Our target is a carrier domain-containing protein from Actinomycetes: MTDTPSERPGADQIAAGVTAFLHERVKVTPDPEQDLFAAGLVSSMFAMELVVHLEREHDIVIAGPDLVLDNFRSVRRMTDLVLRLREEPVASGA

Our starting design is a minibinder of 68 residues: MSERERRELARALRRMRPEIKREILRDIRRADGVPGASEEELERLFVEYVERRGPDPERMLRVVERLA

A model of the two together, with the target as the first chain:
């Protein structure tokens, strides 16, 4: 490990955090590929709570084309979303 | 939650994309709605849900506003 305080969690750590959040709220530990909406584990209301959680946990902003239900359909999709958003360079307008 | 924040959250719900709003109101009706609850009643229940569940209603308001 480097001595950098801004070390970012890896895919496994992100997925574990999302799974822990789901376990706290709905008492399940789904497979990373499981469709959470089809399984009835995540509602549209709960998806908004997931957005807030991910933004706070990973210091990202989920907006525009990224704010679609498909990105929250599974633990794997949310993990990929976080990895993608944190890898974006400083935006030219920010 | 302040009265201003409650009004802003209700307005954000009214501006929300129709397909997402429909699903949210359906979820509210299932959880706490009465048969025949008006859309206005369901909107009020949504605001109450956010107030109860969210430790930071300002963060939730910003998310809801992005769903327009």
């Amino acid at each position: 490990m480097t001595d950098t305080p801004s070390e970012r969690p890896g895919a496994d750590q992100i997925a574990a955090g999302v799974t822990a959040f789901l376990h706290e709220r709905v008492k399940v530990t789904p497979d990373p590929e499981q469709d959470l909406f089809a399984a009835g584990l995540v509602s549209s209301m709960f998806a908004m709570e997931l957005v807030v959680h991910l933004e706070r946990e990973h210091d990202i902003v989920i907006a525009g084309p990224d704010l679609v239900l498909d990105n929250f359909r599974s633990v794997r999709r949310m993990t990929d979303l976080v990895l993608r958003l944190r890898e974006e360079p400083v935006a030219s307008g920010a | 939650m302040s009265e201003r924040e409650r009004r802003e959250l209700a307005r954000a719900l009214r501006r929300m994309r129709p397909e997402i709003k429909r699903e949210i109101l359906r979820d509210i009706r299932r959880a706490d709605g009465v048969p025949g609850a008006s859309e206005e009643e369901l909107e009020r229940l949504f605001v109450e849900y956010v107030e109860r569940r969210g430790p930071d209603p300002e963060r939730m308001l910003r998310v809801v506003e992005r769903l327009a």

The site on the target is mostly helical. It runs from S43 and S44, across the nonpolar side chains of M45, M48, V51 and V52, to a loop carrying I62, A63 and L67, and it includes the charged residues R25, E49, E55 and R56. The binder faces it with helices 2, 3 and 4. However plausible they sound, the structures and binding effects here are all computed, not measured. We compare each variant with the current lead, which at first is the starting design.

We begin with I28T+Y49L. The predicted hold on the target is neither tighter nor looser. In helix 2, the binder's I28 rests against target M45, which the smaller threonine only grazes. In helix 3, leucine gives up the tyrosine's hydrogen bond to target E49 but lies against both M45 and E49, and the binder's R53 also settles against E49. Perhaps the new packing offsets the losses. Neither substitution is kept.

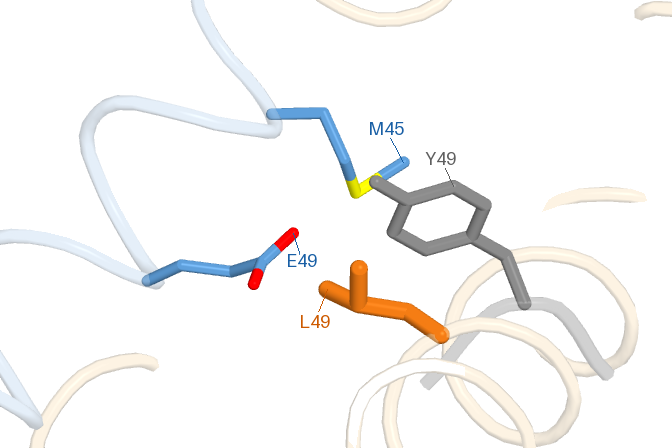
Y49L beside target M45 and E49, with the old side chain in gray, the new one in orange and the target's residues in blue. Here and below, any dashes link polar atoms that lie close in one sampled model; the discussion ignores those that don't recur across predictions.

Given D27Y, the variant is expected to fall short of the current lead in binding. The aspartate, in binder helix 2, accepts a hydrogen bond from the backbone of target S44. Tyrosine loses that bond and leans on target S43 and M45 instead. This suggests that packing is a poor exchange for a well-placed acceptor here, and D27 stays.

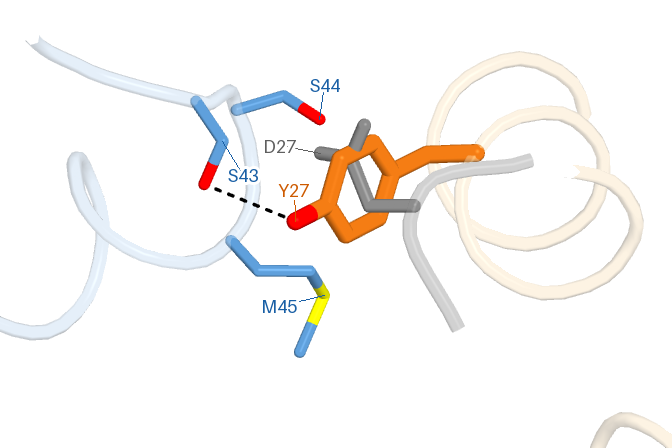
D27Y with target S43, S44 and M45.

Taken alone, the E23H variant may well bind as tightly as the current lead, according to the prediction. This helix 2 position trades a hydrogen bond to target S44 for contact with target L69, while the binder's R66 loses touch with target A63. The glutamate's bond seems replaceable, but nothing is gained overall, so the lead is unchanged.

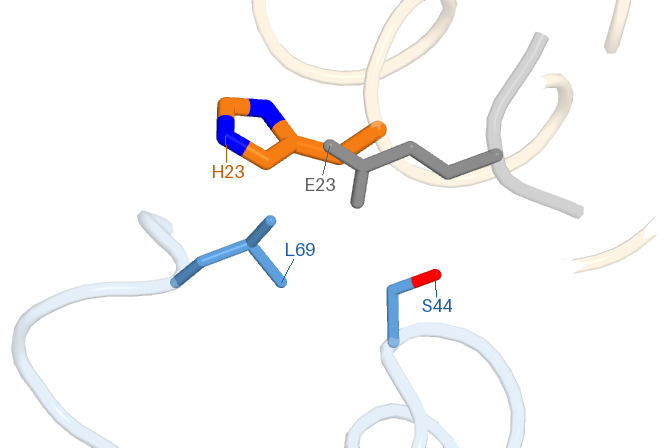
E23H with target S44 and L69.

Now F46Y against the current lead: the predicted advantage goes to the lead. The binder's F46, in helix 3, sits against target M45 and M48. With tyrosine, the model gives no reliable placement, so we have no new contacts to read. One possibility is that a hydroxyl is costly to bury between methionines. We keep phenylalanine.

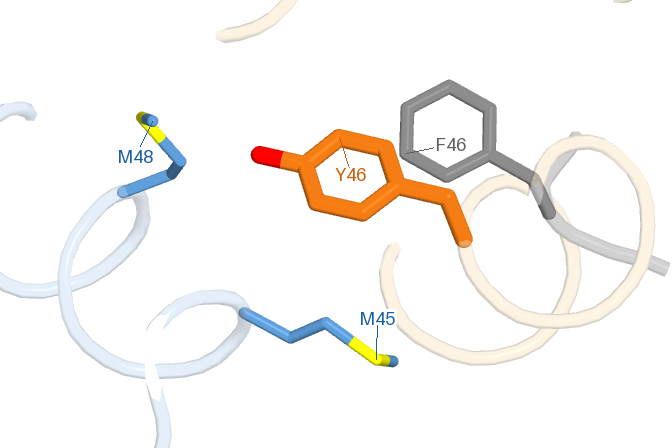
F46Y with target M45 and M48.

The next change is P55I, and the predicted hold is far tighter. Proline, in the binder's loop between helices 3 and 4, only brushes target R56. Isoleucine lies against target E49 and V52, although the binder's M60 loses its contact with E49. The branched hydrocarbon probably turns a nearly idle position into useful packing surface, and removing proline may also let the loop adjust. This variant becomes the current lead.

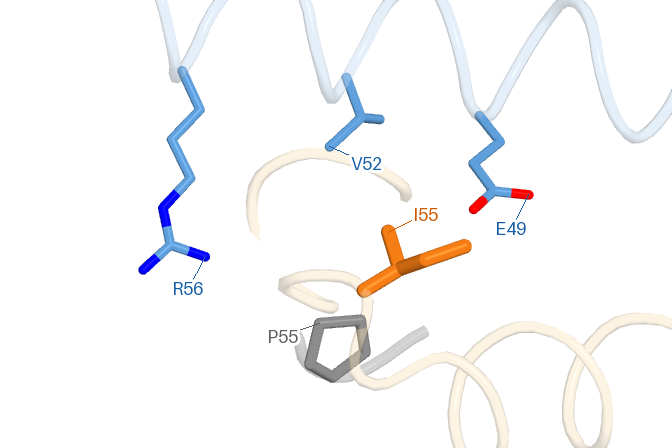
P55I with target E49, V52 and R56.

With E23T, we expect the variant to surpass the current lead in binding. In this lead, the binder's E23 makes only glancing contact with target S44, and threonine is just as lightly engaged with target S44 and L69. The contacts do not explain the improvement. We carry E23T forward alongside P55I.

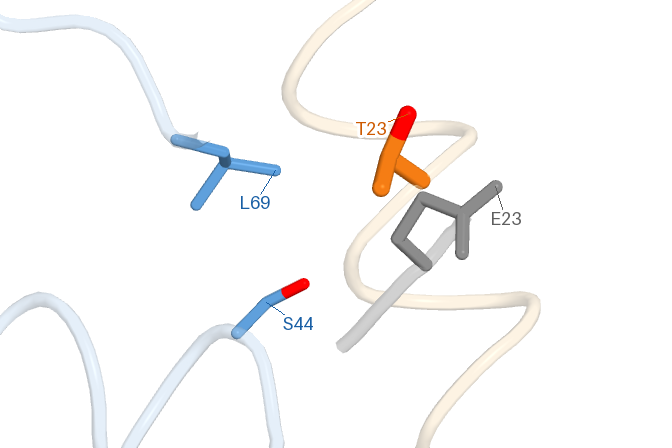
E23T with target S44 and L69.

The F46E+R66Y variant, as modelled, may well bind far less tightly than the current lead. Glutamate at binder position 46 keeps contact with target M45 but loses M48, and it brings a charge to a nonpolar patch. In helix 4, the binder's R66 forms a salt bridge with target E55, donates a hydrogen bond to the backbone of I62, and lies along A63 and L67. Tyrosine merely skims target G64 and L67. Either substitution could be costly, and both are dropped.

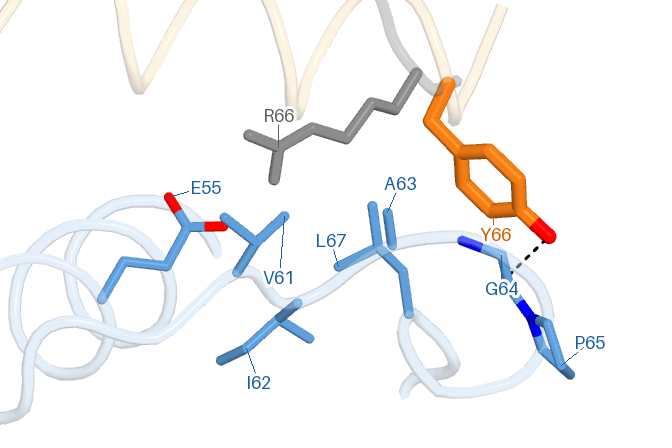
R66Y with target E55 and loop residues including I62, A63, G64 and L67.

D27L+R66M versus the current lead: a large predicted advantage to the lead. The binder's D27 hydrogen-bonds to both the backbone and the side chain of target S44, while its R66 engages target E55 and I62. Neither replacement can be placed with confidence. Nonpolar side chains cannot reproduce those bonds, so the variant plausibly loses an anchor at each end of the site. The lead stands.

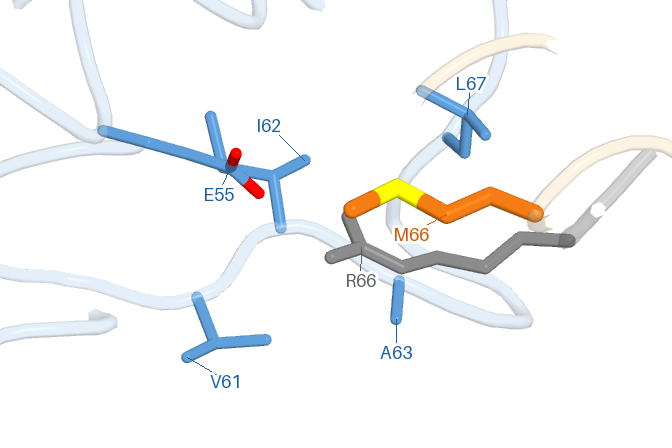
R66M, from D27L+R66M, with target E55, I62, A63 and L67.

Here the change is I28L+R66M, and the computed hold is far looser. Leucine at binder position 28 touches target M45, as isoleucine does. Methionine loses the arginine's salt bridge and backbone bond, and hardly reaches target G64 and L67. Elsewhere, the binder's D27 trades its bond to the target S44 side chain for one to the M45 backbone and contact with S43, and binder R59 meets target E55. Suspicion falls on R66M, though this pair does not isolate it. We keep neither.

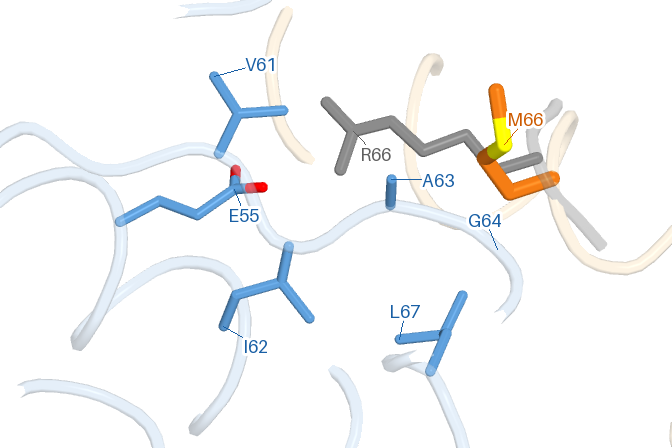
R66M, from I28L+R66M, with target E55, I62, G64 and L67.

Given M16F, binding is expected to fall far short of the current lead's. M16, in a binder loop, lightly touches target M48, and phenylalanine finds no lasting contact with the target. Binder D27 gains contact with target S43, and binder R53 gains a backbone hydrogen bond with target R25. These shifts do not account for so large a loss; the rigid ring may disturb the binder's own packing. Methionine stays.

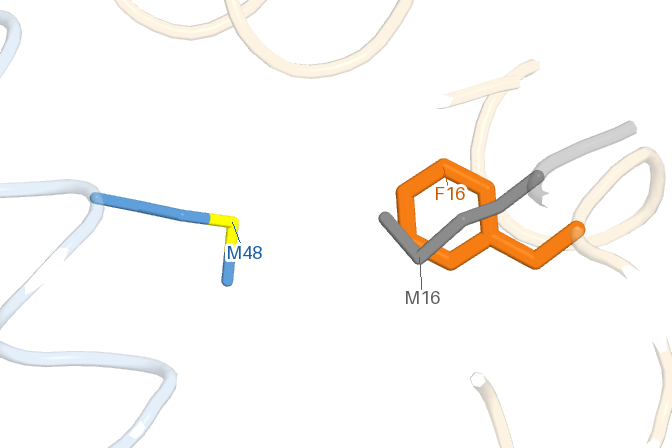
M16F with target M48.

On its own, R53T may well bind less tightly than the current lead, by the prediction. R53, in binder helix 3, forms a salt bridge with target E49 while sitting near the like charge of target R25. Threonine still touches E49, and binder M60 regains contact there, but the salt bridge is gone. That attraction apparently outweighs the nearby repulsion, so we retain arginine.

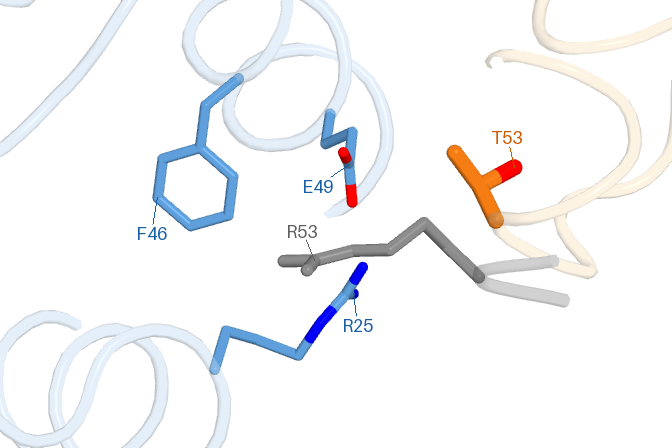
R53T with target R25, F46 and E49.

Set R53K against the current lead, and the predicted advantage is the lead's. Lysine preserves the positive charge, yet it only grazes target R25 and E49 and forms no salt bridge. Together with the threonine result, this suggests that the position needs arginine's reach and broad charged tip. R53 remains.

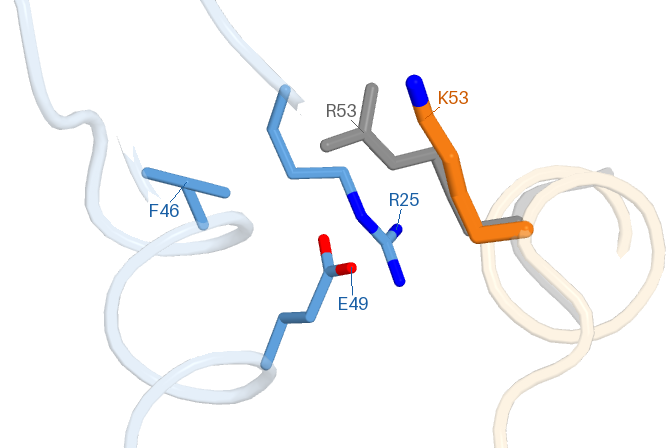
R53K with target R25, F46 and E49.

Now the change is D27E+Y49W, and the predicted hold is tighter. Glutamate at binder position 27 keeps both kinds of hydrogen bond to target S44 and, being one carbon longer, also nestles against S43 and S44. Tryptophan at binder position 49 still covers target M45 and E49, without the tyrosine's hydrogen bond. Binder R53 loses its packing against E49 but keeps the salt bridge. The gain could come from the longer acid, the larger ring or both, and both enter the current lead.

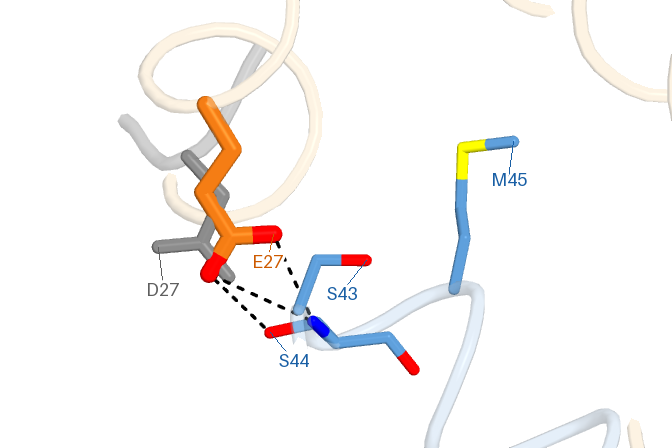
D27E with target S43, S44 and M45.

With T23E+R59T, the variant is expected to trail the current lead in binding. Binder position 23 only brushes target S44 either way. In helix 4, threonine keeps R59's contacts with target V52 and R56, and replaces a clash of like charges with a hydrogen bond to R56. That looks attractive, but binder E27 rearranges its hydrogen bonds, binder F46 loses target M45, and T23E undoes an earlier improvement. We cannot judge R59T separately, and the pair is set aside.

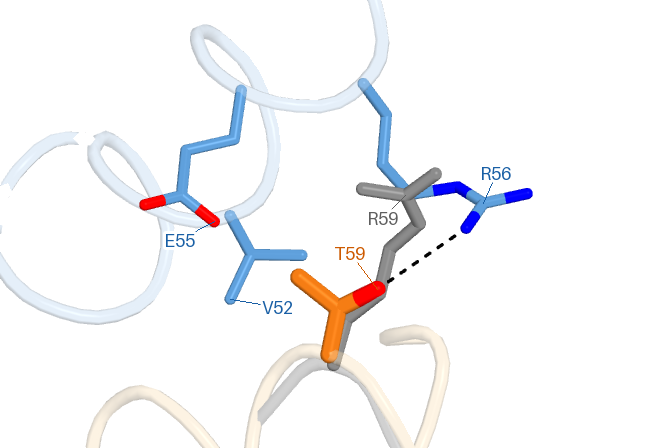
R59T with target V52, E55 and R56.

Taken alone, R66I is predicted to bind far less tightly than the current lead. Isoleucine keeps contact with target L67 but loses E55, A63 and the backbone of I62. Binder R59 picks up a salt bridge to target E55, and binder E27 a bond to the target M45 backbone, while binder F46 slips off M45. The new bonds evidently do not compensate. This single substitution points to the value of R66 itself, which we keep.

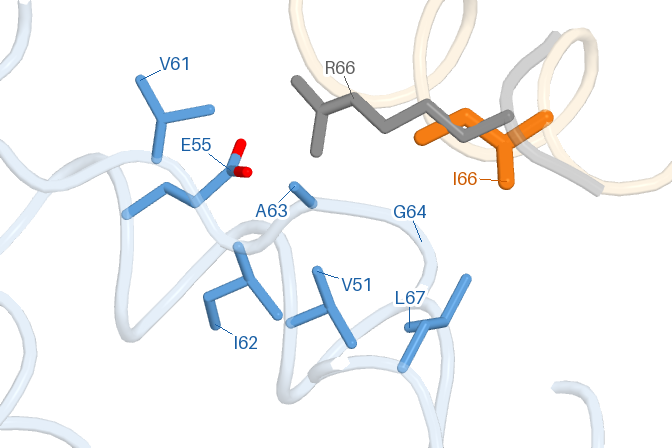
R66I with target residues including E55, I62, A63 and L67.

M60F versus the current lead: the computed advantage lies with the lead. In binder helix 4, both side chains rest on target M48 and V52. Around them, binder F46 loses target M45 and binder W49 loses target E49, although binder E27 gains a bond to the M45 backbone and binder R53 gains packing on E49. A stiff ring may displace neighbours that flexible methionine accommodates. M60 stays.

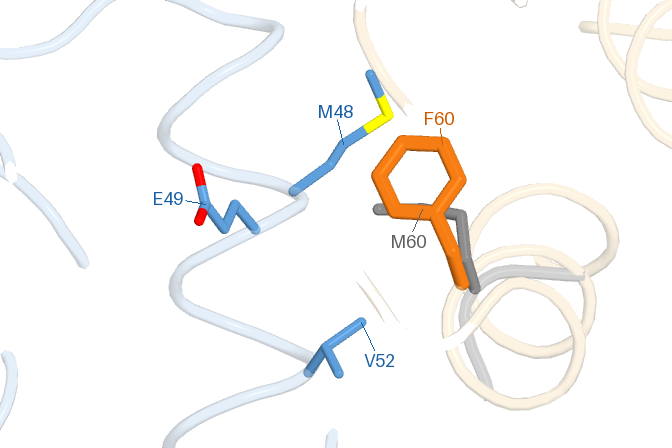
M60F with target M48, E49 and V52.

The best design of the series is therefore E23T+D27E+Y49W+P55I. It is predicted to bind far better than the start, and its interface is modelled with confidence.

Here is its sequence: MSERERRELARALRRMRPEIKRTILREIRRADGVPGASEEELERLFVEWVERRGIDPERMLRVVERLA

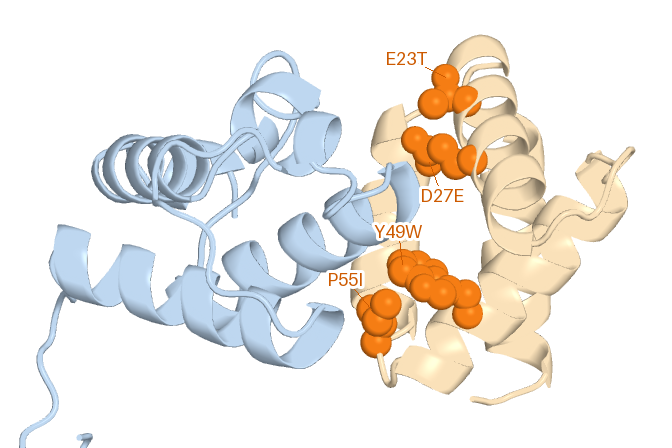
The whole final complex, with the target in pale blue, the binder in pale orange and the side chains that differ from the start as orange spheres.

So what does this target want from a binder? The predictions favor a nonpolar centre, with binder M16, I24, I28, F46, W49, M60 and L67 covering target M45 and M48, and binder V63 on target V51. They strongly favor isoleucine over proline at binder position 55, where it reaches target E49 and V52.

Around that centre, they favor specific polar partners: a carboxylate at binder position 27 for target S44, arginine at binder position 53 for target E49, and especially arginine at binder position 66 for target E55 and the I62 backbone. Threonine is preferred at binder position 23, for reasons the contacts leave open.

They argue against trading those polar anchors for packing alone, assuming lysine can stand in for arginine at binder position 53, adding polarity at binder position 46, or replacing the binder's M16 or M60 with phenylalanine.